# Side-chain changes in a nanobody against translation initiation factor 1A 2

The site on translation initiation factor 1A 2 poses a mixed chemical problem. Its strands carry hydrophobic residues, while the neighboring loops are rich in aspartate and glutamate. A binder has to cover the nonpolar surface without burying acidic groups that lack partners.

Target sequence: MSDESGRRNLRMPNDDEVFAVVKRHDGGNHVTLQCEDGKERMGRIPGRMKYRTWINEGDVVLAEPWDWQDEKANVEWRYSDQDADQLREEGHIE

Starting nanobody (VHH): DVQLVESGGGLVQPGGSLRLSCAASGFTISRYRAGWFRQAPGKEREFIGAIKWSSGSLYYAVSEKGRFTISRDNSKNTLYLQMNSLRPEDTAVYYCAAWRLIAGSGRGGLSLYWGQGTLVTVSS

Folding the sequences together gives this model.
Amino acid sequence: MSDESGRRNLRMPNDDEVFAVVKRHDGGNHVTLQCEDGKERMGRIPGRMKYRTWINEGDVVLAEPWDWQDEKANVEWRYSDQDADQLREEGHIE
Amino acid sequence: DVQLVESGGGLVQPGGSLRLSCAASGFTISRYRAGWFRQAPGKEREFIGAIKWSSGSLYYAVSEKGRFTISRDNSKNTLYLQMNSLRPEDTAVYYCAAWRLIAGSGRGGLSLYWGQGTLVTVSS
Repeated sequence: MSDESGRRNLRMPNDDEVFAVVKRHDGGNHVTLQCEDGKERMGRIPGRMKYRTWINEGDVVLAEPWDWQDEKANVEWRYSDQDADQLREEGHIE
Repeated sequence: DVQLVESGGGLVQPGGSLRLSCAASGFTISRYRAGWFRQAPGKEREFIGAIKWSSGSLYYAVSEKGRFTISRDNSKNTLYLQMNSLRPEDTAVYYCAAWRLIAGSGRGGLSLYWGQGTLVTVSS
């Protein structure tokens, strides 16, 4: 993969997180997520992100599935278009 | 072209074991998750488990109780499902699949490839 001097700080999922793509905005603070583990989940956009970040259909995010309600997840991070392109170049997404 | 080819299905008596194989070709599998599903007659396709190919990290369905083991042979680009203590309710067509996320508006969320399926029949 191409090496760029400014790319070294991509956030990667921890053990409780998975990559996901926003399939649609469901209104309010909710999105439908296609998660990399193959599961669709209802994603909740936490208040701290709601006022700072626009989350749109097609965006790549990190999702943390809820304990005991694996059908739901919190959106923990949104990748910029540039960072999503870097994820693609590195083979983490298509 | 992308291919996933399952083998190893067949008739087995209750209590028996079977190992399914899924040979992958035509794509860089190390960038994918790969896993097993099954579909019994009249039922929805059911997730069994998957592996993140690059790391070897395994994920099993919550309902899975340890009779089935997923593994891979990286040198052969082959995914395995070892099934032990088989029961008649395990009768199904077993599918392997490989997938990864697709980003971008208007596209599906997964790049998803399926094998053709292999029939496992558990009967005395």

Every structure and effect reported here comes from a model's assessment of the interface, not from measurement. Residues are numbered sequentially along each chain, not by an antibody scheme. Each trial changes the best design so far, called the parent, and is compared with it.

## 1. G109->A and L110->I

Both positions lie in the binder's CDR3, where G109 grazes target Q34 and L110 rests against it. Predicted binding is reduced, and the parent is kept. The variant has no reliable pose, so neither the added methyl group nor the shifted branch point can be singled out.

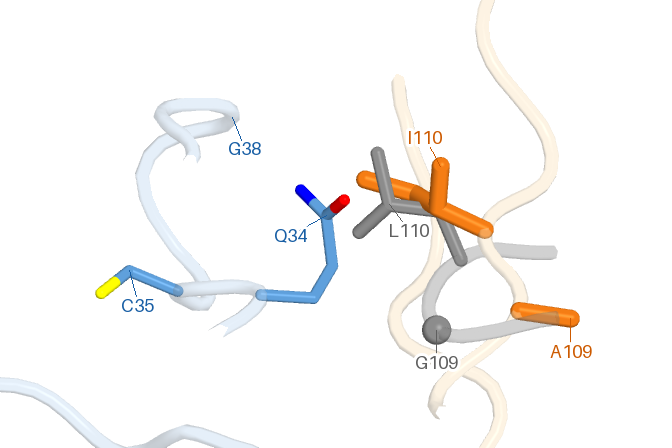
G109->A and L110->I near target Q34, C35 and G38, with old side chains in gray, new ones in orange and target residues in blue. In every panel, a dashed line is a polar contact in that particular model; only those that persist from model to model count as bonds in the text.

## 2. L110->N and S111->H

In the parent's CDR3, L110 contacts target Q34 and S111 hydrogen bonds to target E94. The variant ranks lower and is set aside. Its placement is uncertain, but asparagine may pack less well than leucine, or histidine may not fit where the small hydroxyl does.

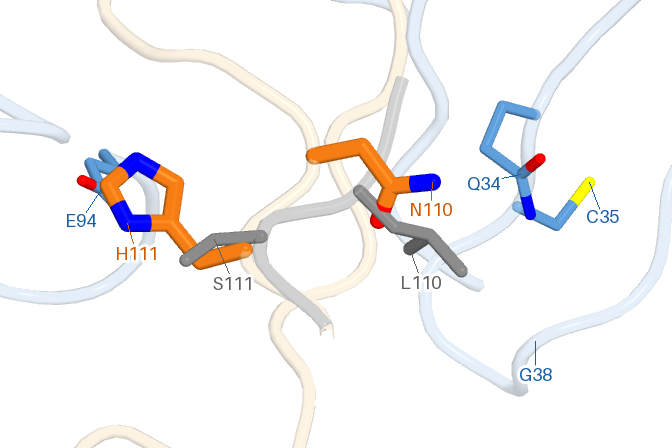
L110->N and S111->H laid onto the parent's pose, beside target Q34, G38 and E94.

## 3. Y32->R

Y32, in CDR1, makes only marginal contact with target E94. With arginine here, predicted affinity decreases, so tyrosine stays. No dependable pose emerges, and the slight original contact does not explain the loss. A nearby acid is evidently not enough to make a positive charge useful.

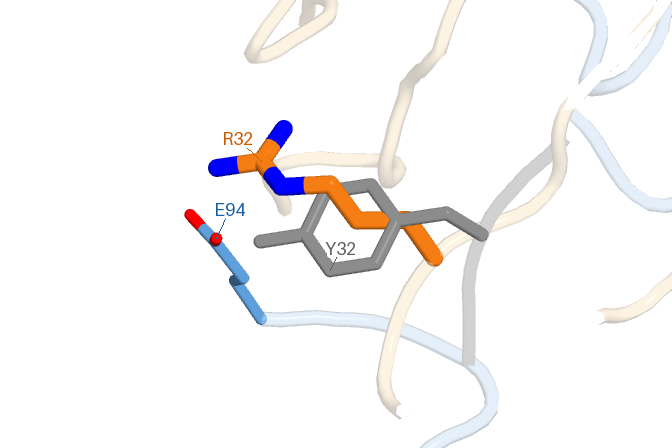
Y32->R next to target E94.

## 4. L101->V

L101 of CDR3 sits among target F19, A20, V21, Q34, C35, E36 and I93, and shares a backbone hydrogen bond with target E94. The valine variant is less likely to bind, by the model, and is dropped. Its contacts cannot be assigned. Valine is one carbon shorter and branches next to the backbone, so it probably cannot fill this largely nonpolar pocket as leucine does.

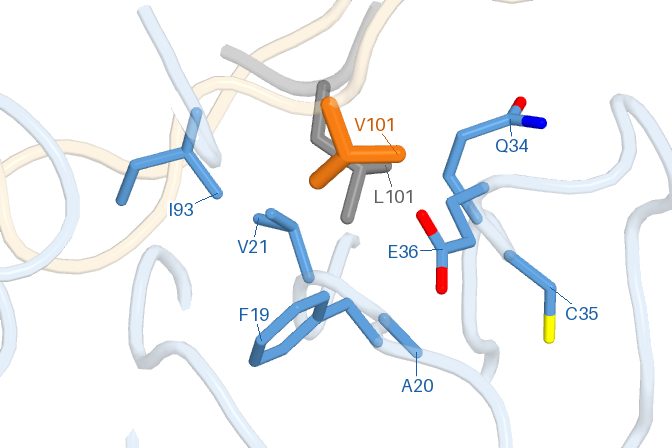
L101->V laid onto the parent's pose, among target F19, A20, V21, C35 and I93.

## 5. G109->Q

This change places a long polar side chain on CDR3 residue G109, which only brushes target Q34. The variant scores below the parent, and the model cannot place it with confidence. Both this result and trial 1 would fit a loop that needs the small size or backbone freedom of glycine, which is retained.

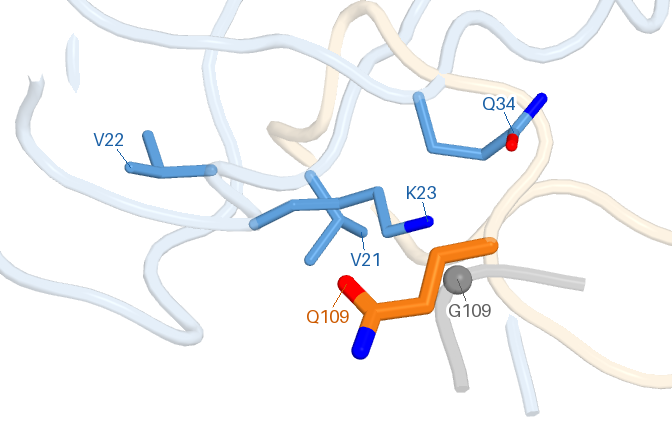
G109->Q laid onto the parent's pose, near target V21, V22, K23 and Q34.

## 6. A103->V

A103 in CDR3 forms a backbone-to-backbone hydrogen bond with target E94. Valine reduces predicted binding and is not adopted. Although no trustworthy pose is available, a branched side chain may crowd a spot where the two main chains approach closely.

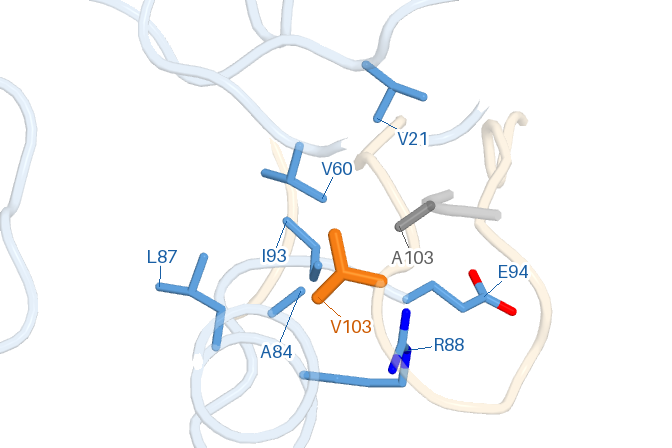
A103->V laid onto the parent's pose, near target V21, V60, R88, I93 and E94.

## 7. R33->K

R33 of CDR1 lies against target E36, forming a salt bridge with its side chain and a hydrogen bond to its backbone. The lysine variant ranks lower, with an unsettled pose, and the parent stands. Since the charge is preserved, the difference may lie in shape, with slender, flexible lysine packing less well here.

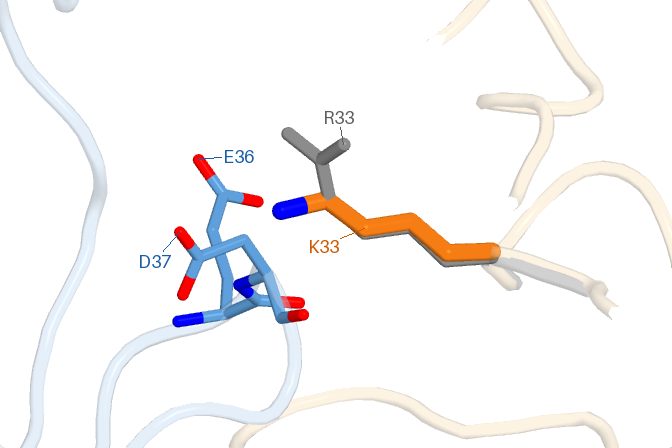
R33->K laid onto the parent's pose, beside target E36 and D37.

## 8. R33->V and S111->P

These changes replace the CDR1 arginine that pairs with target E36 and the CDR3 serine that bonds to target E94. Predicted affinity decreases, and the pair is discarded. The new contacts are uncertain. Proline removes a hydroxyl and constrains the backbone, which could distort CDR3, but this trial does not separate its effect from that of valine.

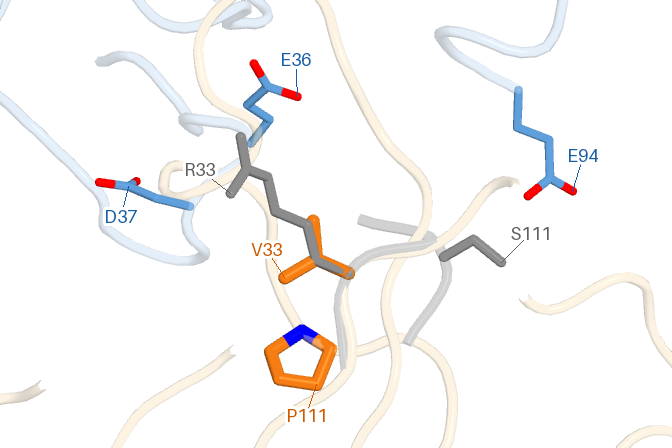
R33->V and S111->P laid onto the parent's pose, with target E36, D37 and E94.

## 9. A103->R and G104->Y

Both CDR3 residues bond main chain to main chain, A103 with target E94 and G104 with target G58. The variant scores below the parent and is not kept. It lacks a reliable pose. Crowding at position 103 would agree with trial 6, although the contribution of tyrosine is unknown.

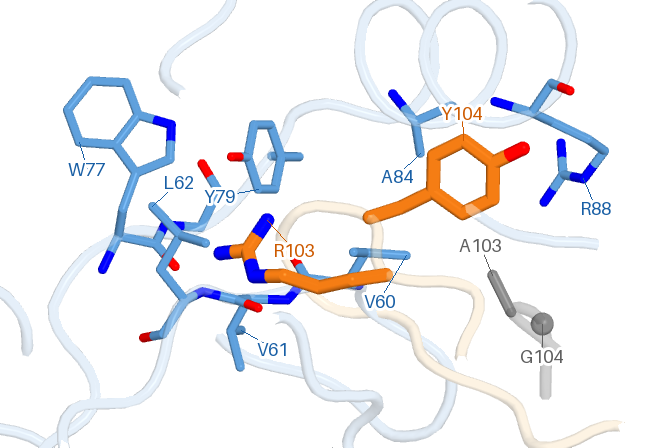
A103->R and G104->Y laid onto the parent's pose, near target V60, W77, Y79 and R88.

## 10. S57->R and R107->G

Neither S57 in CDR2 nor R107 in CDR3 has a consistent target contact. Predicted binding is improved, and both changes enter the parent.

Binder R57 hydrogen bonds to the backbones of target D15 and E17, while G107 lightly touches target V22, K23, E57 and G58. Elsewhere in the binder, Y59 now meets target D37, G108 bonds to the backbone of target V22, and R33 to that of target H92. A103 loses its bond to target E94. Arginine's reach and charge plausibly suit the acidic loop, and glycine may let CDR3 settle closer, but neither change is tested alone.

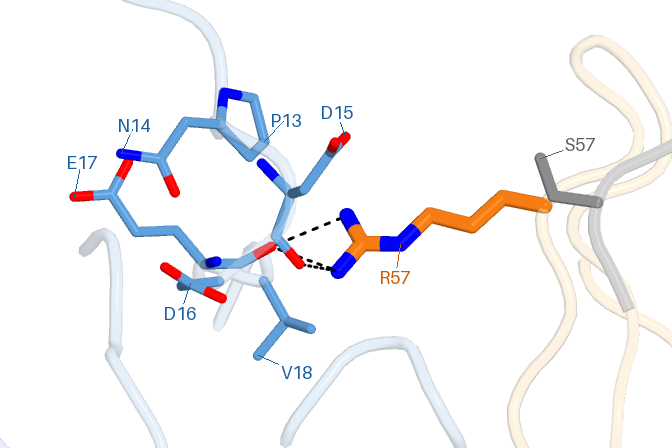
S57->R beside the target segment from P13 to V18.

## 11. Y59->T and L110->Y

Y59 in CDR2 lies against target V18 and D37, and L110 in CDR3 against target Q34. The variant ranks far lower and is rejected. Its binding geometry is unresolved. Threonine may be too short to replace the aromatic ring, and tyrosine may be too large for the leucine site.

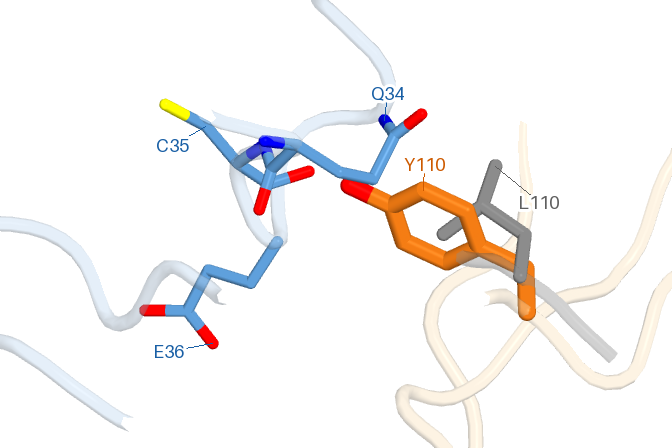
L110->Y laid onto the parent's pose, near target Q34, C35 and E36.

## 12. L110->R

Here L110, the CDR3 partner of target Q34, changes alone. Predicted affinity decreases sharply, so leucine remains. The model offers no firm pose. Every variant altered at this position fares worse, suggesting a need for leucine's nonpolar shape, though only this trial isolates the position.

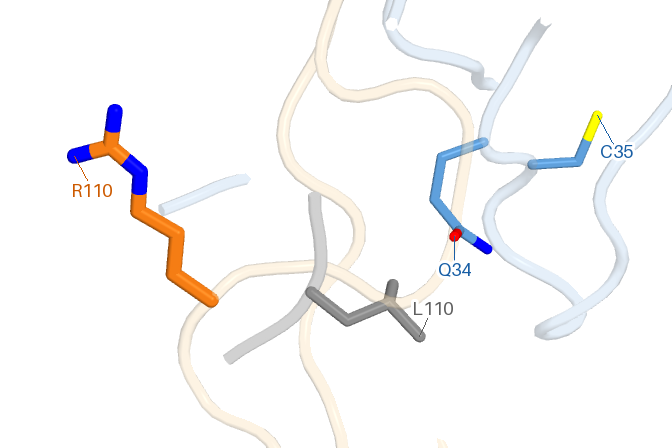
L110->R laid onto the parent's pose, beside target Q34 and C35.

## 13. R100->N and S111->D

In CDR3, R100 bonds to the backbone of target I93 and lies along target E94, to which S111 also hydrogen bonds. The model finds this variant much less likely to bind, and it is dropped. No contacts can be trusted, but the pair removes a positive charge and adds a negative one beside the target's terminal glutamate, making repulsion a reasonable explanation.

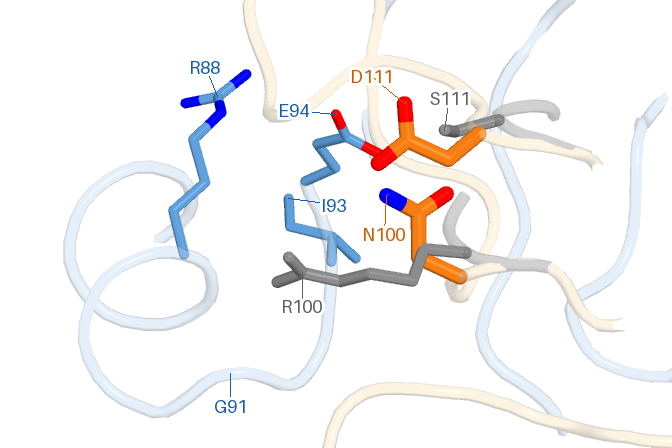
R100->N and S111->D laid onto the parent's pose, with target R88, G91, I93 and E94.

## 14. Y59->T and G108->V

Y59 of CDR2 contacts target V18 and D37, and G108 of CDR3 shares a backbone hydrogen bond with target V22. Predicted binding is greatly reduced, the pose is uncertain, and the parent is retained. Valine may strain the loop, or the missing ring may matter. Y59->T also appears in the large loss of trial 11, but again alongside another change.

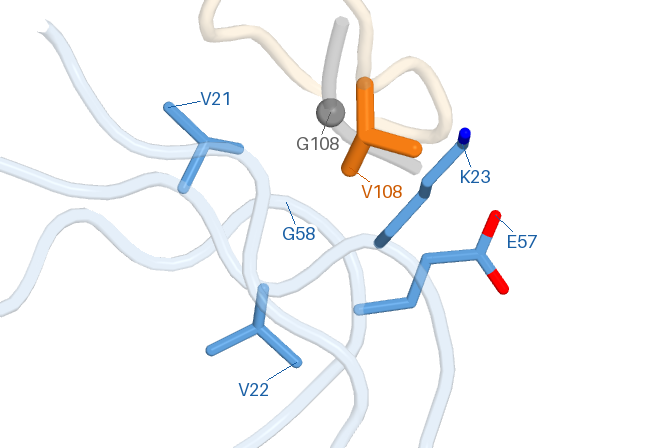
G108->V near target V21, V22, K23, E57 and G58.

## 15. R33->Y and A34->L

In CDR1, R33 forms its salt bridge with target E36 and bonds to the backbone of target H92, while A34 has no stable target contact. The variant scores above the parent and replaces it.

Y33 lies against target E36 and D37, and L34 still makes no steady contact. Binder A103 regains its backbone bond with target E94, whereas the bonds from R57 to target E17 and from G108 to target V22 disappear. The salt bridge at position 33 thus appears dispensable. The gain could come from tyrosine packing or from an effect of leucine within the nanobody.

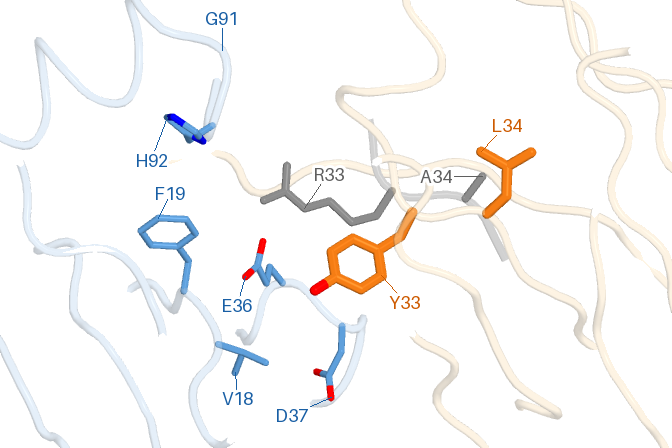
R33->Y and A34->L with target F19, E36, D37 and H92.

## 16. W99->Y

W99 in CDR3 covers target D37 and G38 and hydrogen bonds to the backbone of target E36. Predicted binding is essentially unchanged, and the parent keeps tryptophan. Y99 covers the same residues and bonds to the backbone of target D37 instead, while binder A103 loses contact with target V21. Either aromatic hydrogen-bond donor seems able to serve here.

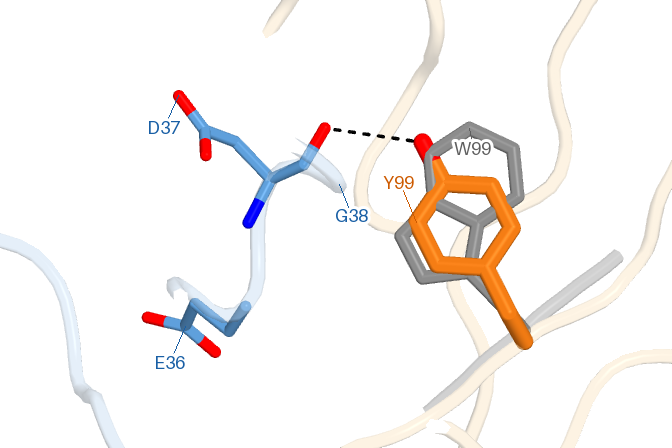
W99->Y against target E36, D37 and G38.

## 17. G104->W

In the current parent, G104 of CDR3 only skims target G58 and R88. Predicted affinity increases, and tryptophan is carried forward. W104 itself hardly touches target G58, so direct packing does not explain the gain. Binder G106 acquires a backbone hydrogen bond with target E57, suggesting that the change favors a better-placed loop.

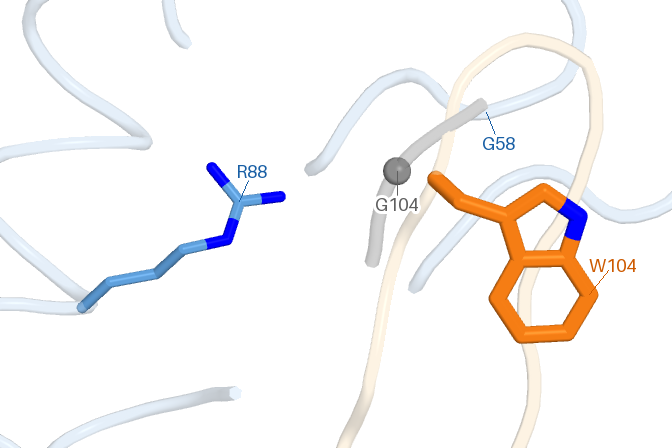
G104->W near target G58 and R88.

## 18. Y33->V

Y33 in CDR1 rests on target E36 and D37 and, in this parent, hydrogen bonds to E36. The valine variant ranks higher and becomes the parent.

V33 retains only the packing against target E36. Binder K52 now also packs there and bonds to target H92, and R57 recovers its bond to target E17, while R100 loses one to the backbone of target G91. The smaller side chain may make room for K52. The loss with valine in trial 8 may therefore reflect the accompanying proline or the different parent.

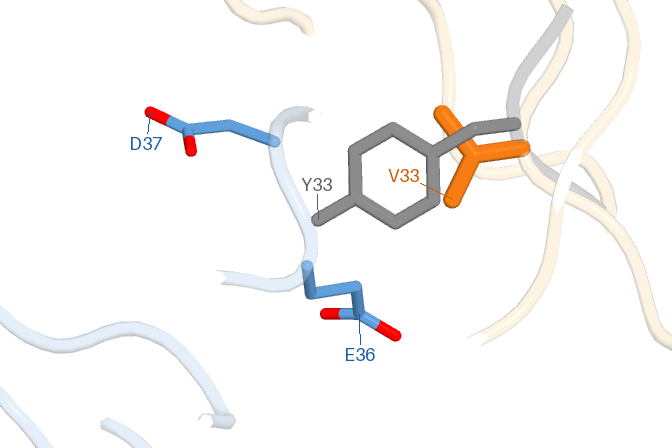
Y33->V beside target E36 and D37.

## 19. K52->N

K52 in CDR2 lies against target E36, forms a salt bridge with it and hydrogen bonds to target H92. The variant scores about level with the parent, so lysine stays. N52 replaces these contacts with a hydrogen bond to target E36, suggesting that a neutral polar partner is sufficient.

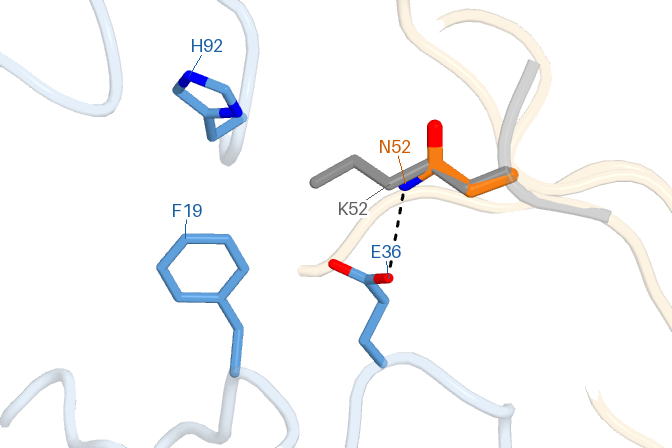
K52->N near target F19, E36 and H92.

## The best design and what the target favors

The design from trial 18 is the best overall and ranks far higher than the start, with a confidently predicted interface. It carries R33->V, A34->L, S57->R, G104->W and R107->G.

Final sequence: DVQLVESGGGLVQPGGSLRLSCAASGFTISRYVLGWFRQAPGKEREFIGAIKWSSGRLYYAVSEKGRFTISRDNSKNTLYLQMNSLRPEDTAVYYCAAWRLIAWSGGGGLSLYWGQGTLVTVSS

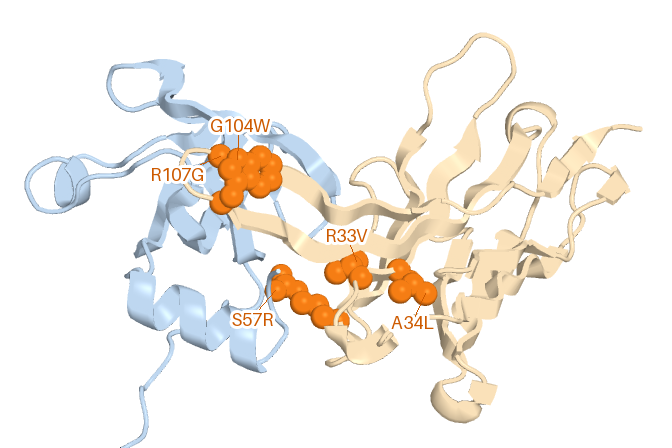
The final complex, with the target in pale blue, the binder in pale orange and side chains that differ from the start as orange spheres.

The predictions favor an interface built around CDR3. Leucine suits position 101, in the pocket lined by target F19, V21 and I93, and position 110, against target Q34. Position 99 accepts tryptophan or tyrosine over target D37 and G38. Binder R100 and S111 supply a positive charge and a small hydroxyl to target E94, although neither is changed alone.

Around this core, the favored binder has arginine at 57 reaching the backbone of target D15 and E17, tyrosine at 59 against target D37, and a compact valine at 33 with lysine or asparagine at 52 beside target E36. Tryptophan at 104 appears to help indirectly. R57, G107 and L34 have support only from paired changes.

The predictions argue against shortening L101, replacing L110, enlarging A103 or G109, or placing arginine at 32. Paired changes also caution against an acid near target E94 and against losing Y59 or G108. Although the site is acidic, positive charge alone does not improve predicted binding, which appears to depend more on side-chain fit and on hydrogen bonds to the target's backbone.